# Editing a nanobody against a DUF302 protein

The target is a bacterial DUF302 domain-containing protein: MRYLLIATLALFGSLSIPPAHAGGNGLITLRSAHSMTRTIQRLRSALRAKGMSVFAQIDHARGAGRVGLELRPTTLLIFGNPKMGTLLMECKQGVGIDLPQKMLAWRDARGRVWLTYNDPRYLAGRHHLGRCGAATIRKMSVILRRFAKAAVAP

The starting nanobody, numbered sequentially rather than by an antibody scheme: QVQLQESGGGLVQAGGSLRLSCAASGSISRIDEMGWYRQAPGKLRELVAAITDDGSTEYADSVKGRFTISRDNAKNTVYLQMNSLKAEDTAVYYCNAAIRYGWITLPYWGQGTQVTVSS

Structure prediction before any mutation:
């Protein structure tokens, strides 16, 4: 009595997805419906409405021009408040290398405008926070997504 | 070193007007934006109005139609004309300036001026 075993491998199990928004490099990028200037203005307005402080704006393209190089529009906005940052630095003081939070507005070769920021969950993994600061990381993730959507939405 | 000096605060009756001024002095480069924020006791600091170097403005919803921001670029000075003042406008008002040095823009703050609106 011989029977043939046909093993059909149906692998539809959901794997544990790494931080879905990180793309493996810890970056979240959204397409903007607006120009560079408008995207930055909308981001600044959203931050002000929620009591966030802007610590610096860095125009990388202007910086490139000062040394005789060309770079398409690339502007970094650095912002935050000390409460959330301190809660994370109490877990691991070294997380301060990645704080305050920041968002980069940039225009590509095809004229499309993008907004890029660090996924707080990636930062938690990078600094080995474990469960320390998990609630702060979750809150920071929600808040940053809201700011990014306000800046880029039609 | 940069200093922002507010003036024009004080006590005023409800329905009245005040004009705030803020002059920036010291190592002033290009000022990309100037603005006014306010903080009432027990509340978070909030934007009142901002104006860019090209004249674009932003206002809090609570002050639209009553307050007007303007700036004199030659004097590095921002003004806030406050009309139809209400008790809820009572706060410390802070001047803010976003000043560009090369490719980096940094924020600067004044010490604040008290505005008190009485009935």
């Amino acid at each position: 009595m011989r029977y043939l075993l046909i093993a059909t491998l149906a692998l539809f199990g959901s794997l544990s997805i790494p931080p879905a928004h990180a793309g493996g490099n810890g970056l979240i990028t959204l397409r903007s419906a607006h120009s560079m200037t408008r995207t930055i203005q909308r981001l600044r307005s959203a931050l002000r409405a929620k009591g966030m402080s802007v610590f610096a704006q860095i125009d990388h393209a202007r910086g490139a021009g000062r040394v005789g190089l060309e770079l398409r529009p690339t502007t970094l906005l650095i912002f935050g408040n000390p409460k959330m940052g301190t809660l994370l630095m109490e877990c691991k003081q070294g997380v301060g290398i990645d704080l305050p939070q920041k968002m980069l507005a940039w225009r590509d070769a095809r004229g499309r405008v993008w907004l890029t920021y660090n996924d707080p969950r990636y930062l938690a993994g990078r600094h080995h926070l474990g469960r320390c600061g998990a609630a702060t990381i979750r809150k920071m993730s929600v808040i940053l997504r809201r700011f990014a959507k306000a800046a880029v939405a039609p | 070193q940069v200093q922002l000096q507010e003036s024009g605060g004080g006590l005023v009756q409800a329905g009245g007007s005040l004009r705030l001024s803020c002059a920036a002095s010291g190592s002033i480069s290009r000022i990309d934006e100037m603005g006014w924020y306010r903080q009432a006791p027990g509340k978070l600091r909030e934007l009142v109005a901002a104006i860019t170097d090209d004249g674009s403005t932003e206002y809090a919803d609570s002050v639209k139609g009553r307050f007007t921001i303007s700036r004199d670029n030659a004097k590095n000075t921002v003004y806030l004309q406050m009309n139809s003042l209400k008790a809820e406008d009572t706060a410390v008002y802070y001047c803010n300036a976003a000043i560009r040095y090369g490719w980096i823009t940094l924020p600067y703050w004044g010490q604040g001026t008290q505005v008190t609106v009485s009935s």

All structures and binding changes here are computed predictions, not lab measurements.

1. Does R100→L/W103→E/T105→L damage binding? In the binder's CDR3 loop, R100 rests against target R62, W103 covers I58, D59, R62, G63 and R66, and T105 pairs backbones with Q57. Predicted binding suffers badly, and the starting design remains the baseline. No reliable pose emerges, so contacts cannot explain the loss.

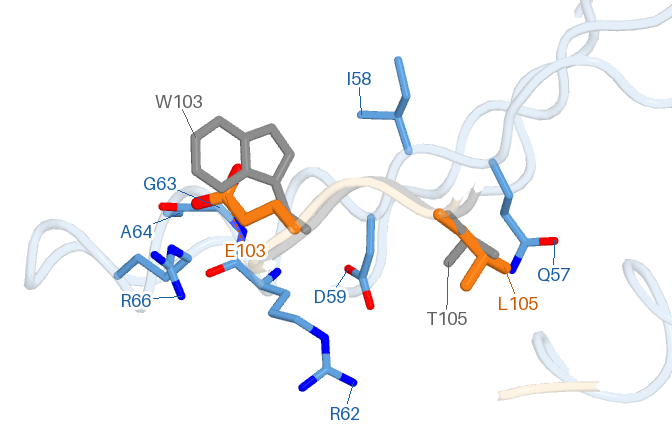
W103→E/T105→L on the earlier pose near Q57, D59 and R62, with old side chains gray, new ones orange and target residues blue. These views use one predicted model apiece and draw its polar contacts as dashes; the discussion ignores those that don't recur across predictions.

2. Would E58→Q/W103→Y make a stronger or weaker binder? E58, in CDR2, hydrogen-bonds to target S45 and forms a salt bridge with R48, while W103 covers its patch around R62. The prediction is much stronger, and this becomes the baseline. Q58 packs against and hydrogen-bonds to both S45 and R48, including the S45 backbone, while Y103 keeps tryptophan's contacts. Unlike glutamate, glutamine can donate a hydrogen bond to a backbone carbonyl, which may help, though neither edit is tested alone.

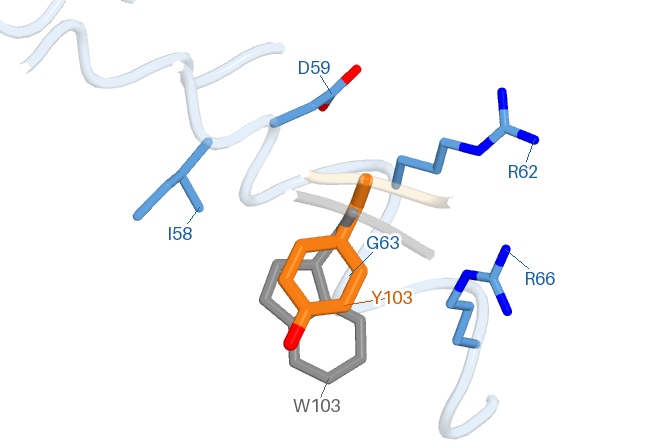
W103→Y beside target I58, D59, R62, G63 and R66.

3. How does T52→V, at a CDR2 position with no steady target contact, alter recognition? Predicted recognition improves, and the edit is kept. V52 grazes target Q41 and R48, and binder D54 gains a hydrogen bond to Q41. Replacing a hydroxyl with a methyl may settle the loop against this helix.

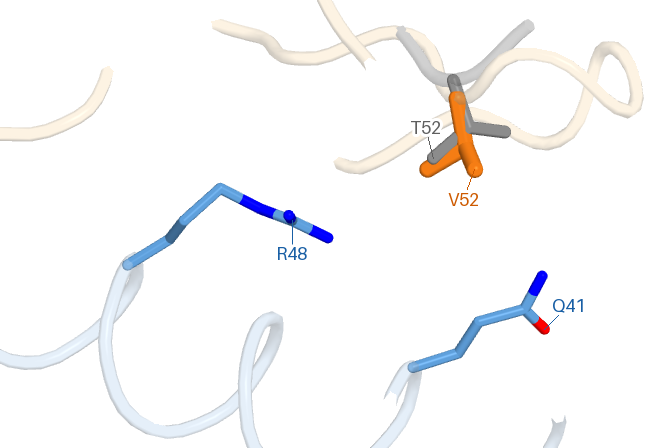
T52→V beside target Q41 and R48.

4. Is D54→G/Q58→E/Y103→W better, worse or equivalent? In CDR2, D54 bonds to target Q41 and Q58 to S45 and R48, while Y103 covers the R62 patch. The modelled binder is far worse. G54 loses contact, E58 trades the S45 backbone bond for an R48 salt bridge, and W103 adds target H60. The lost CDR2 hydrogen bonds are a plausible cause.

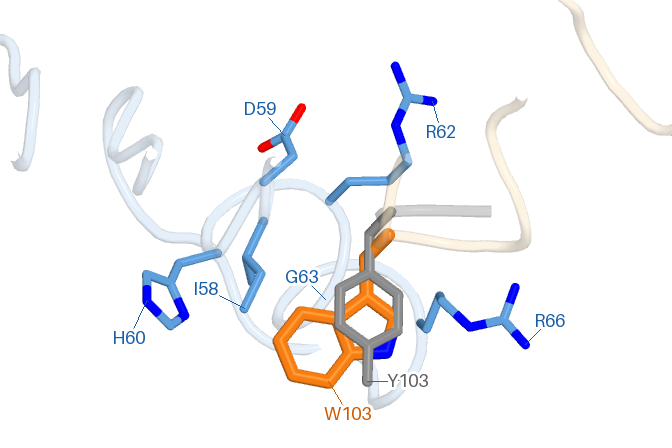
Y103→W among target I58, D59, H60, R62 and R66.

5. Is Q58→L/Y103→F/I104→Y an upgrade? Q58 holds target S45 and R48, Y103 covers the R62 patch, and its neighbour I104 brushes Q57 and I58. No, it is a steep predicted downgrade, with no dependable pose. Leucine cannot make glutamine's side-chain hydrogen bonds, but any of the edits could be responsible.

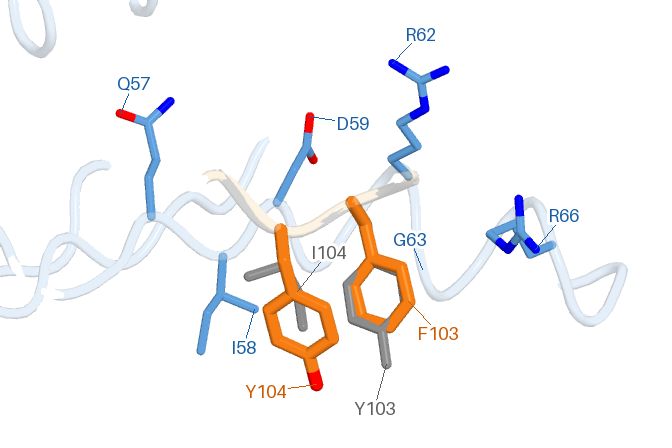
Y103→F/I104→Y near target Q57, I58, R62 and R66.

6. Does G102→A harm binding, given that this CDR3 glycine's backbone hydrogen-bonds to target R62? It doesn't: predicted binding is about the same, and the baseline keeps glycine. A102 leans on target R66 instead, and binder I104 packs against I58, perhaps offsetting the lost bond.

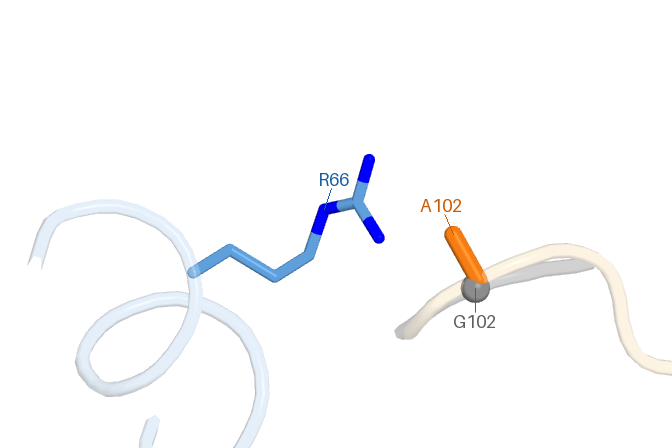
G102→A beside target R66.

7. Would Q58→E/T105→L strengthen or weaken the binder? Q58 bonds to target S45 and R48, and T105 to the Q57 backbone. The result is predicted to be much weaker and cannot be placed reliably. Losing the amide may hurt, as may losing threonine, whose branched shape favors an extended strand.

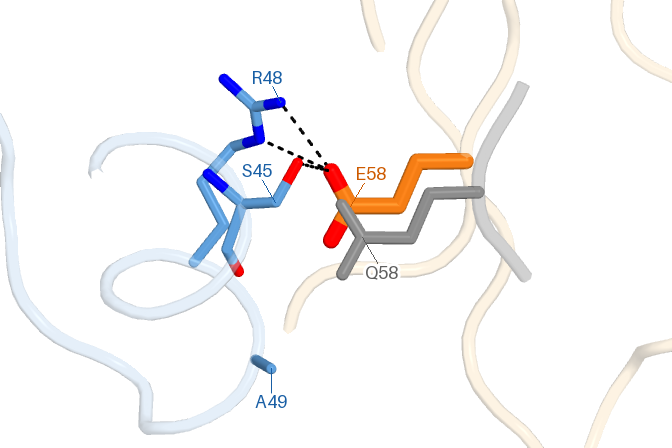
Q58→E beside target S45, R48 and A49.

8. How does Y103→D, which removes the ring covering target I58, D59, R62, G63 and R66, affect recognition? Modelled recognition is essentially unchanged, and tyrosine stays. D103 gives up packing with I58 and R66 but retains the rest, along with a backbone bond to D59. A ring seems dispensable here, perhaps because negative charge suits the nearby arginines.

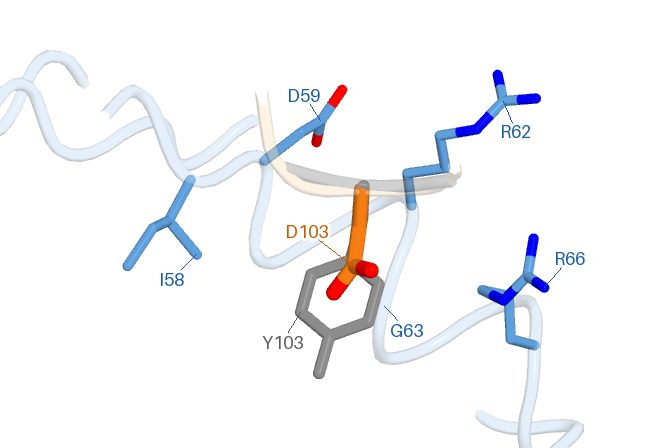
Y103→D beside target I58, D59, R62, G63 and R66.

9. Does R30→T/D32→E/Y103→W give a better, worse or equivalent binder? R30 and D32, in CDR1, have no steady contacts, while Y103 covers the target's R62 patch. It is predicted to be better, and all three edits join the baseline. T30 stays clear, E32 skims target Q57, and W103 keeps tyrosine's partners. Target R62 regains packing with binder R100 but loses its bond to G102. These small shifts don't explain the gain.

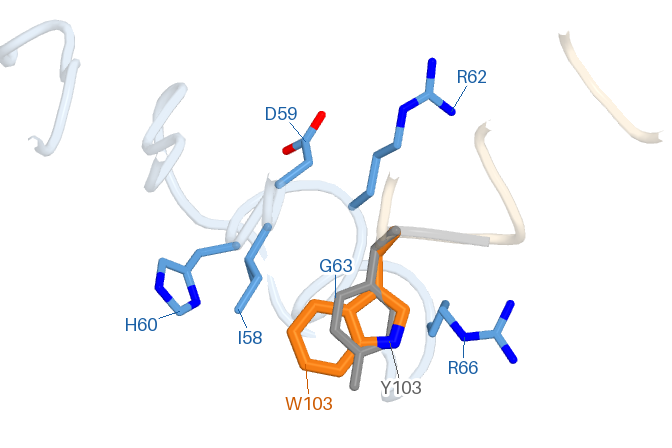
Y103→W with target I58, D59, H60, R62 and R66.

10. Is A98→D/W103→D a step up? In CDR3, A98 lightly touches target R44, and W103 covers the R62 patch. No, the prediction is a large step down. The binder adopts a different pose, with D98 forming salt bridges to target R145 and K149, and D103 grazing N25 and T29. Since aspartate at 103 is tolerated in round 8, D98 or the combined charge is the likelier culprit.

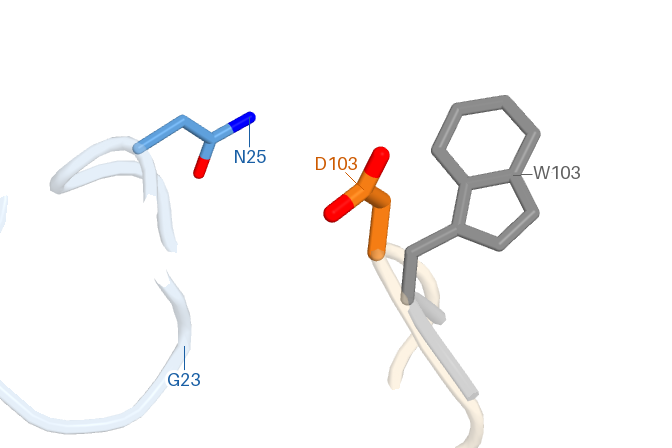
W103→D near target G23 and N25, with the old binder laid onto the new pose.

11. Does R100→L/G102→Y/P107→N damage binding? Within CDR3, R100 rests on target R62, G102 brushes R62 and R66, and P107 sits against F55. It does, severely, in the prediction. Y102 engages both arginines and N107 hydrogen-bonds to target S53, V54 and F55, but L100 scarcely reaches R62 and binder L106 loses its packing on A56. The new bonds may not repay the lost packing and proline rigidity.

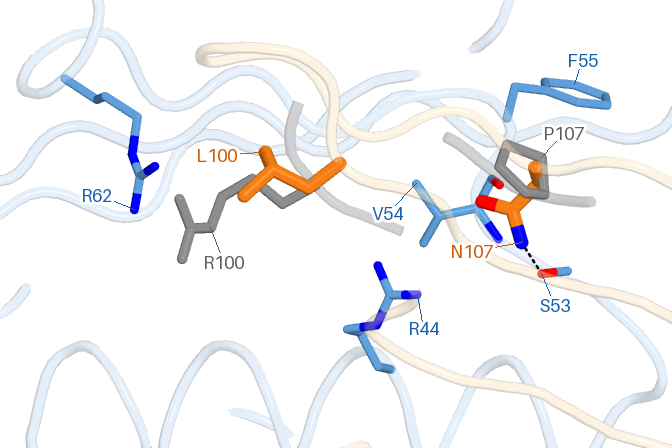
P107→N/R100→L near target S53, V54, F55 and R62.

12. Would V52→T/R100→F/L106→P bind more strongly or more weakly? V52 grazes target Q41 and R48, R100 meets R62, and L106, in CDR3, lies against A56. Expected binding is far weaker, and no pose is trustworthy. The change at 52 undoes round 3's gain, and proline may distort the CDR3 strand.

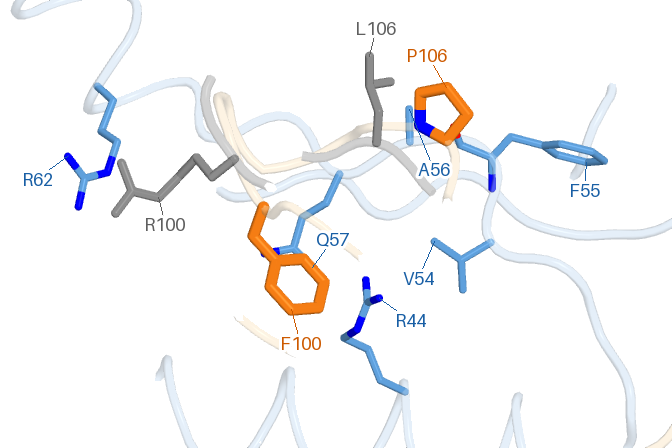
R100→F/L106→P on the earlier pose, near target F55, A56 and R62.

13. What does Q58→S/R100→Y/P107→F do to recognition? Q58 holds target S45 and R48, R100 meets R62, and P107 meets F55. Predicted recognition worsens sharply. Y100 hydrogen-bonds to R62, and F107 spreads over target R44 and V54 through Q57, yet S58 has no steady contact. Serine is probably too short to replace glutamine, and the added contacts evidently don't rescue the design.

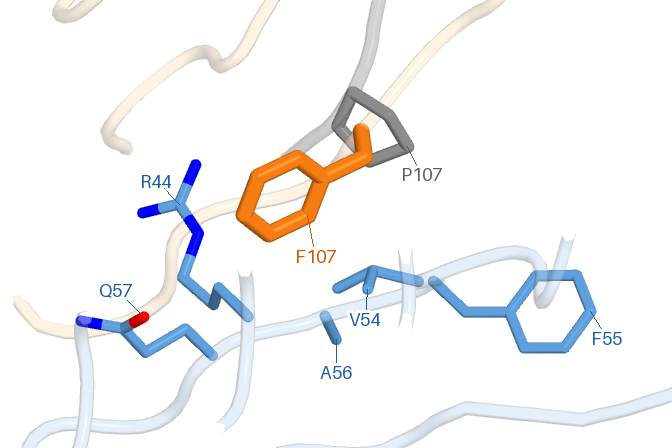
P107→F beside target R44, V54, F55, A56 and Q57.

14. Is R100→L/T105→L/L106→P better, worse or equivalent? The old residues contact target R62, Q57 and A56, respectively. Computed binding is far worse, without a credible pose. Proline lacks a backbone NH and could upset strand pairing, though its effect isn't isolated.

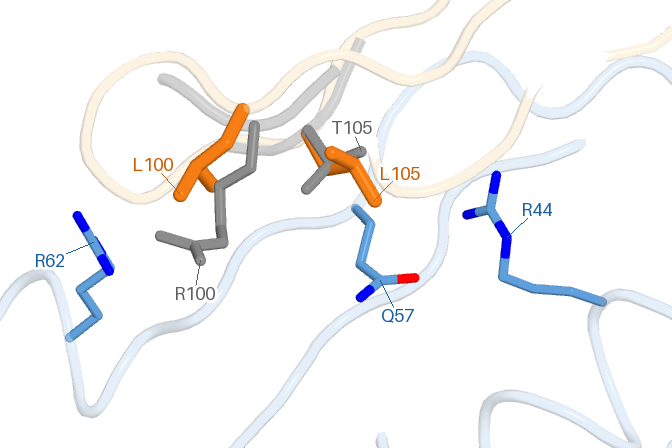
T105→L/R100→L near target R44, Q57 and R62.

15. Is A50→P/T105→I an upgrade on the baseline? A50, in CDR2, nestles against target R48, and T105 pairs with Q57. No, it is a large predicted downgrade, and the pose is uncertain. Isoleucine preserves threonine's branching, so proline strain or the lost hydroxyl may be at fault.

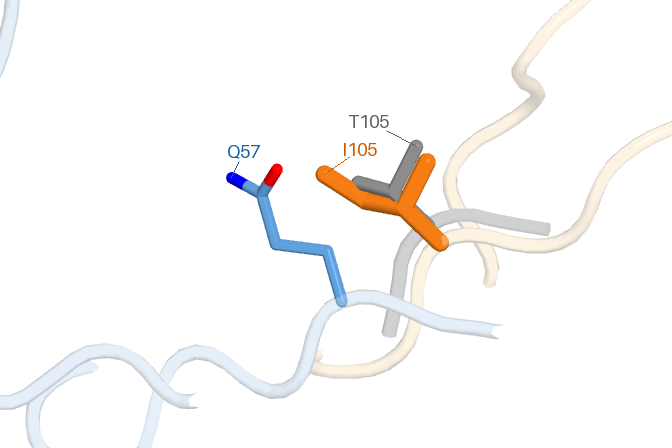
T105→I beside target Q57.

16. Does R100→M/I104→Y hurt binding? R100 lies against target R62 despite their like charges, and I104 just reaches Q57. It does: predicted binding falls steeply. Removing the apparent charge clash is not enough in this combination, and with no reliable pose the cause remains open.

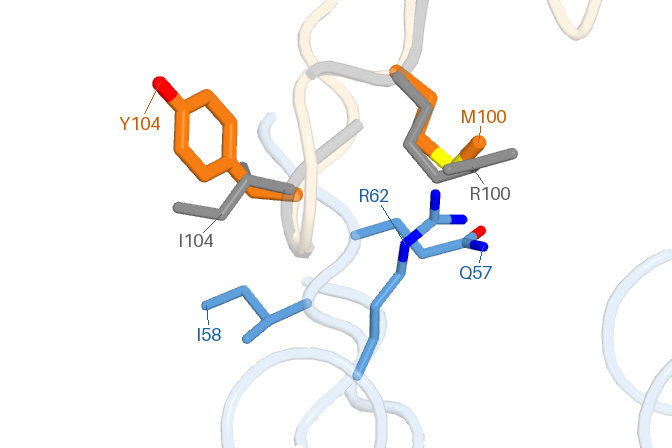
I104→Y/R100→M near target Q57, I58 and R62.

17. Would E33→L/G102→D/P107→N be a stronger or weaker binder? E33, in CDR1, forms salt bridges with target R44 and R48, G102 brushes R62 and R66, and P107 rests on F55. The prediction is much weaker. D102 gains salt bridges to R62 and R66, and N107 bonds to the target's V54 and F55 backbone, but L33 merely packs against R48. Losing E33's charge pairing, the proline or both probably outweighs the gains.

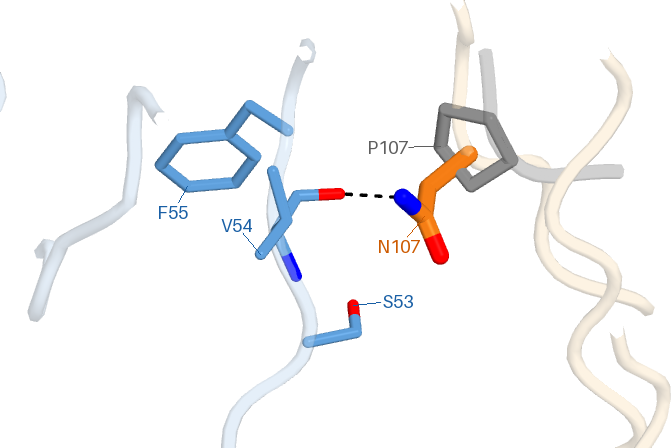
P107→N beside target S53, V54 and F55.

The best design comes from round 9. It carries R30→T/D32→E/T52→V/E58→Q and is predicted to bind far better than the start, with a confidently modelled interface.

Its sequence is: QVQLQESGGGLVQAGGSLRLSCAASGSISTIEEMGWYRQAPGKLRELVAAIVDDGSTQYADSVKGRFTISRDNAKNTVYLQMNSLKAEDTAVYYCNAAIRYGWITLPYWGQGTQVTVSS

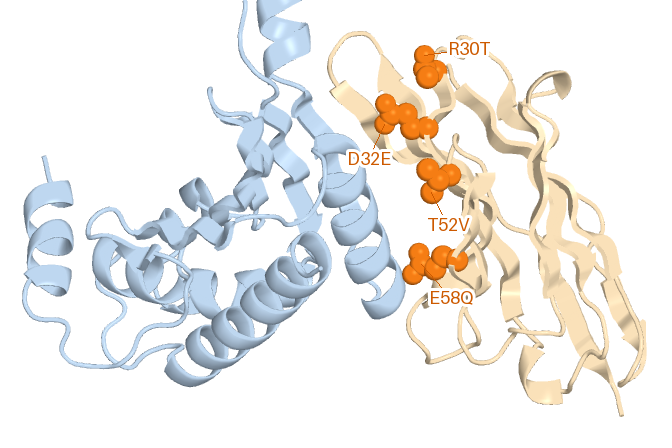
The final complex, with the target pale blue, the binder pale orange and side chains that differ from the start as orange spheres.

Against the target helix bearing R44, S45 and R48, the predictions favor an acidic side chain at binder position 33, a hydrogen-bonding glutamine at 58, and nonpolar packing from framework L47 and from A50. Valine at 52 is the only improvement shown by a lone edit.

Along the target strand from F55 to Q57, they favor keeping binder T105, L106 and P107 for backbone pairing and packing. Position 103 bonds to the target's D59 backbone and accepts tryptophan, tyrosine or, in one setting, aspartate.

The predictions discourage replacing binder Q58, R100 or residues 104 to 107, and introducing proline at 50 or aspartate at 98, though all these warnings come from combined edits. Extra hydrogen bonds and salt bridges do not reliably improve predicted binding when established contacts are given up for them.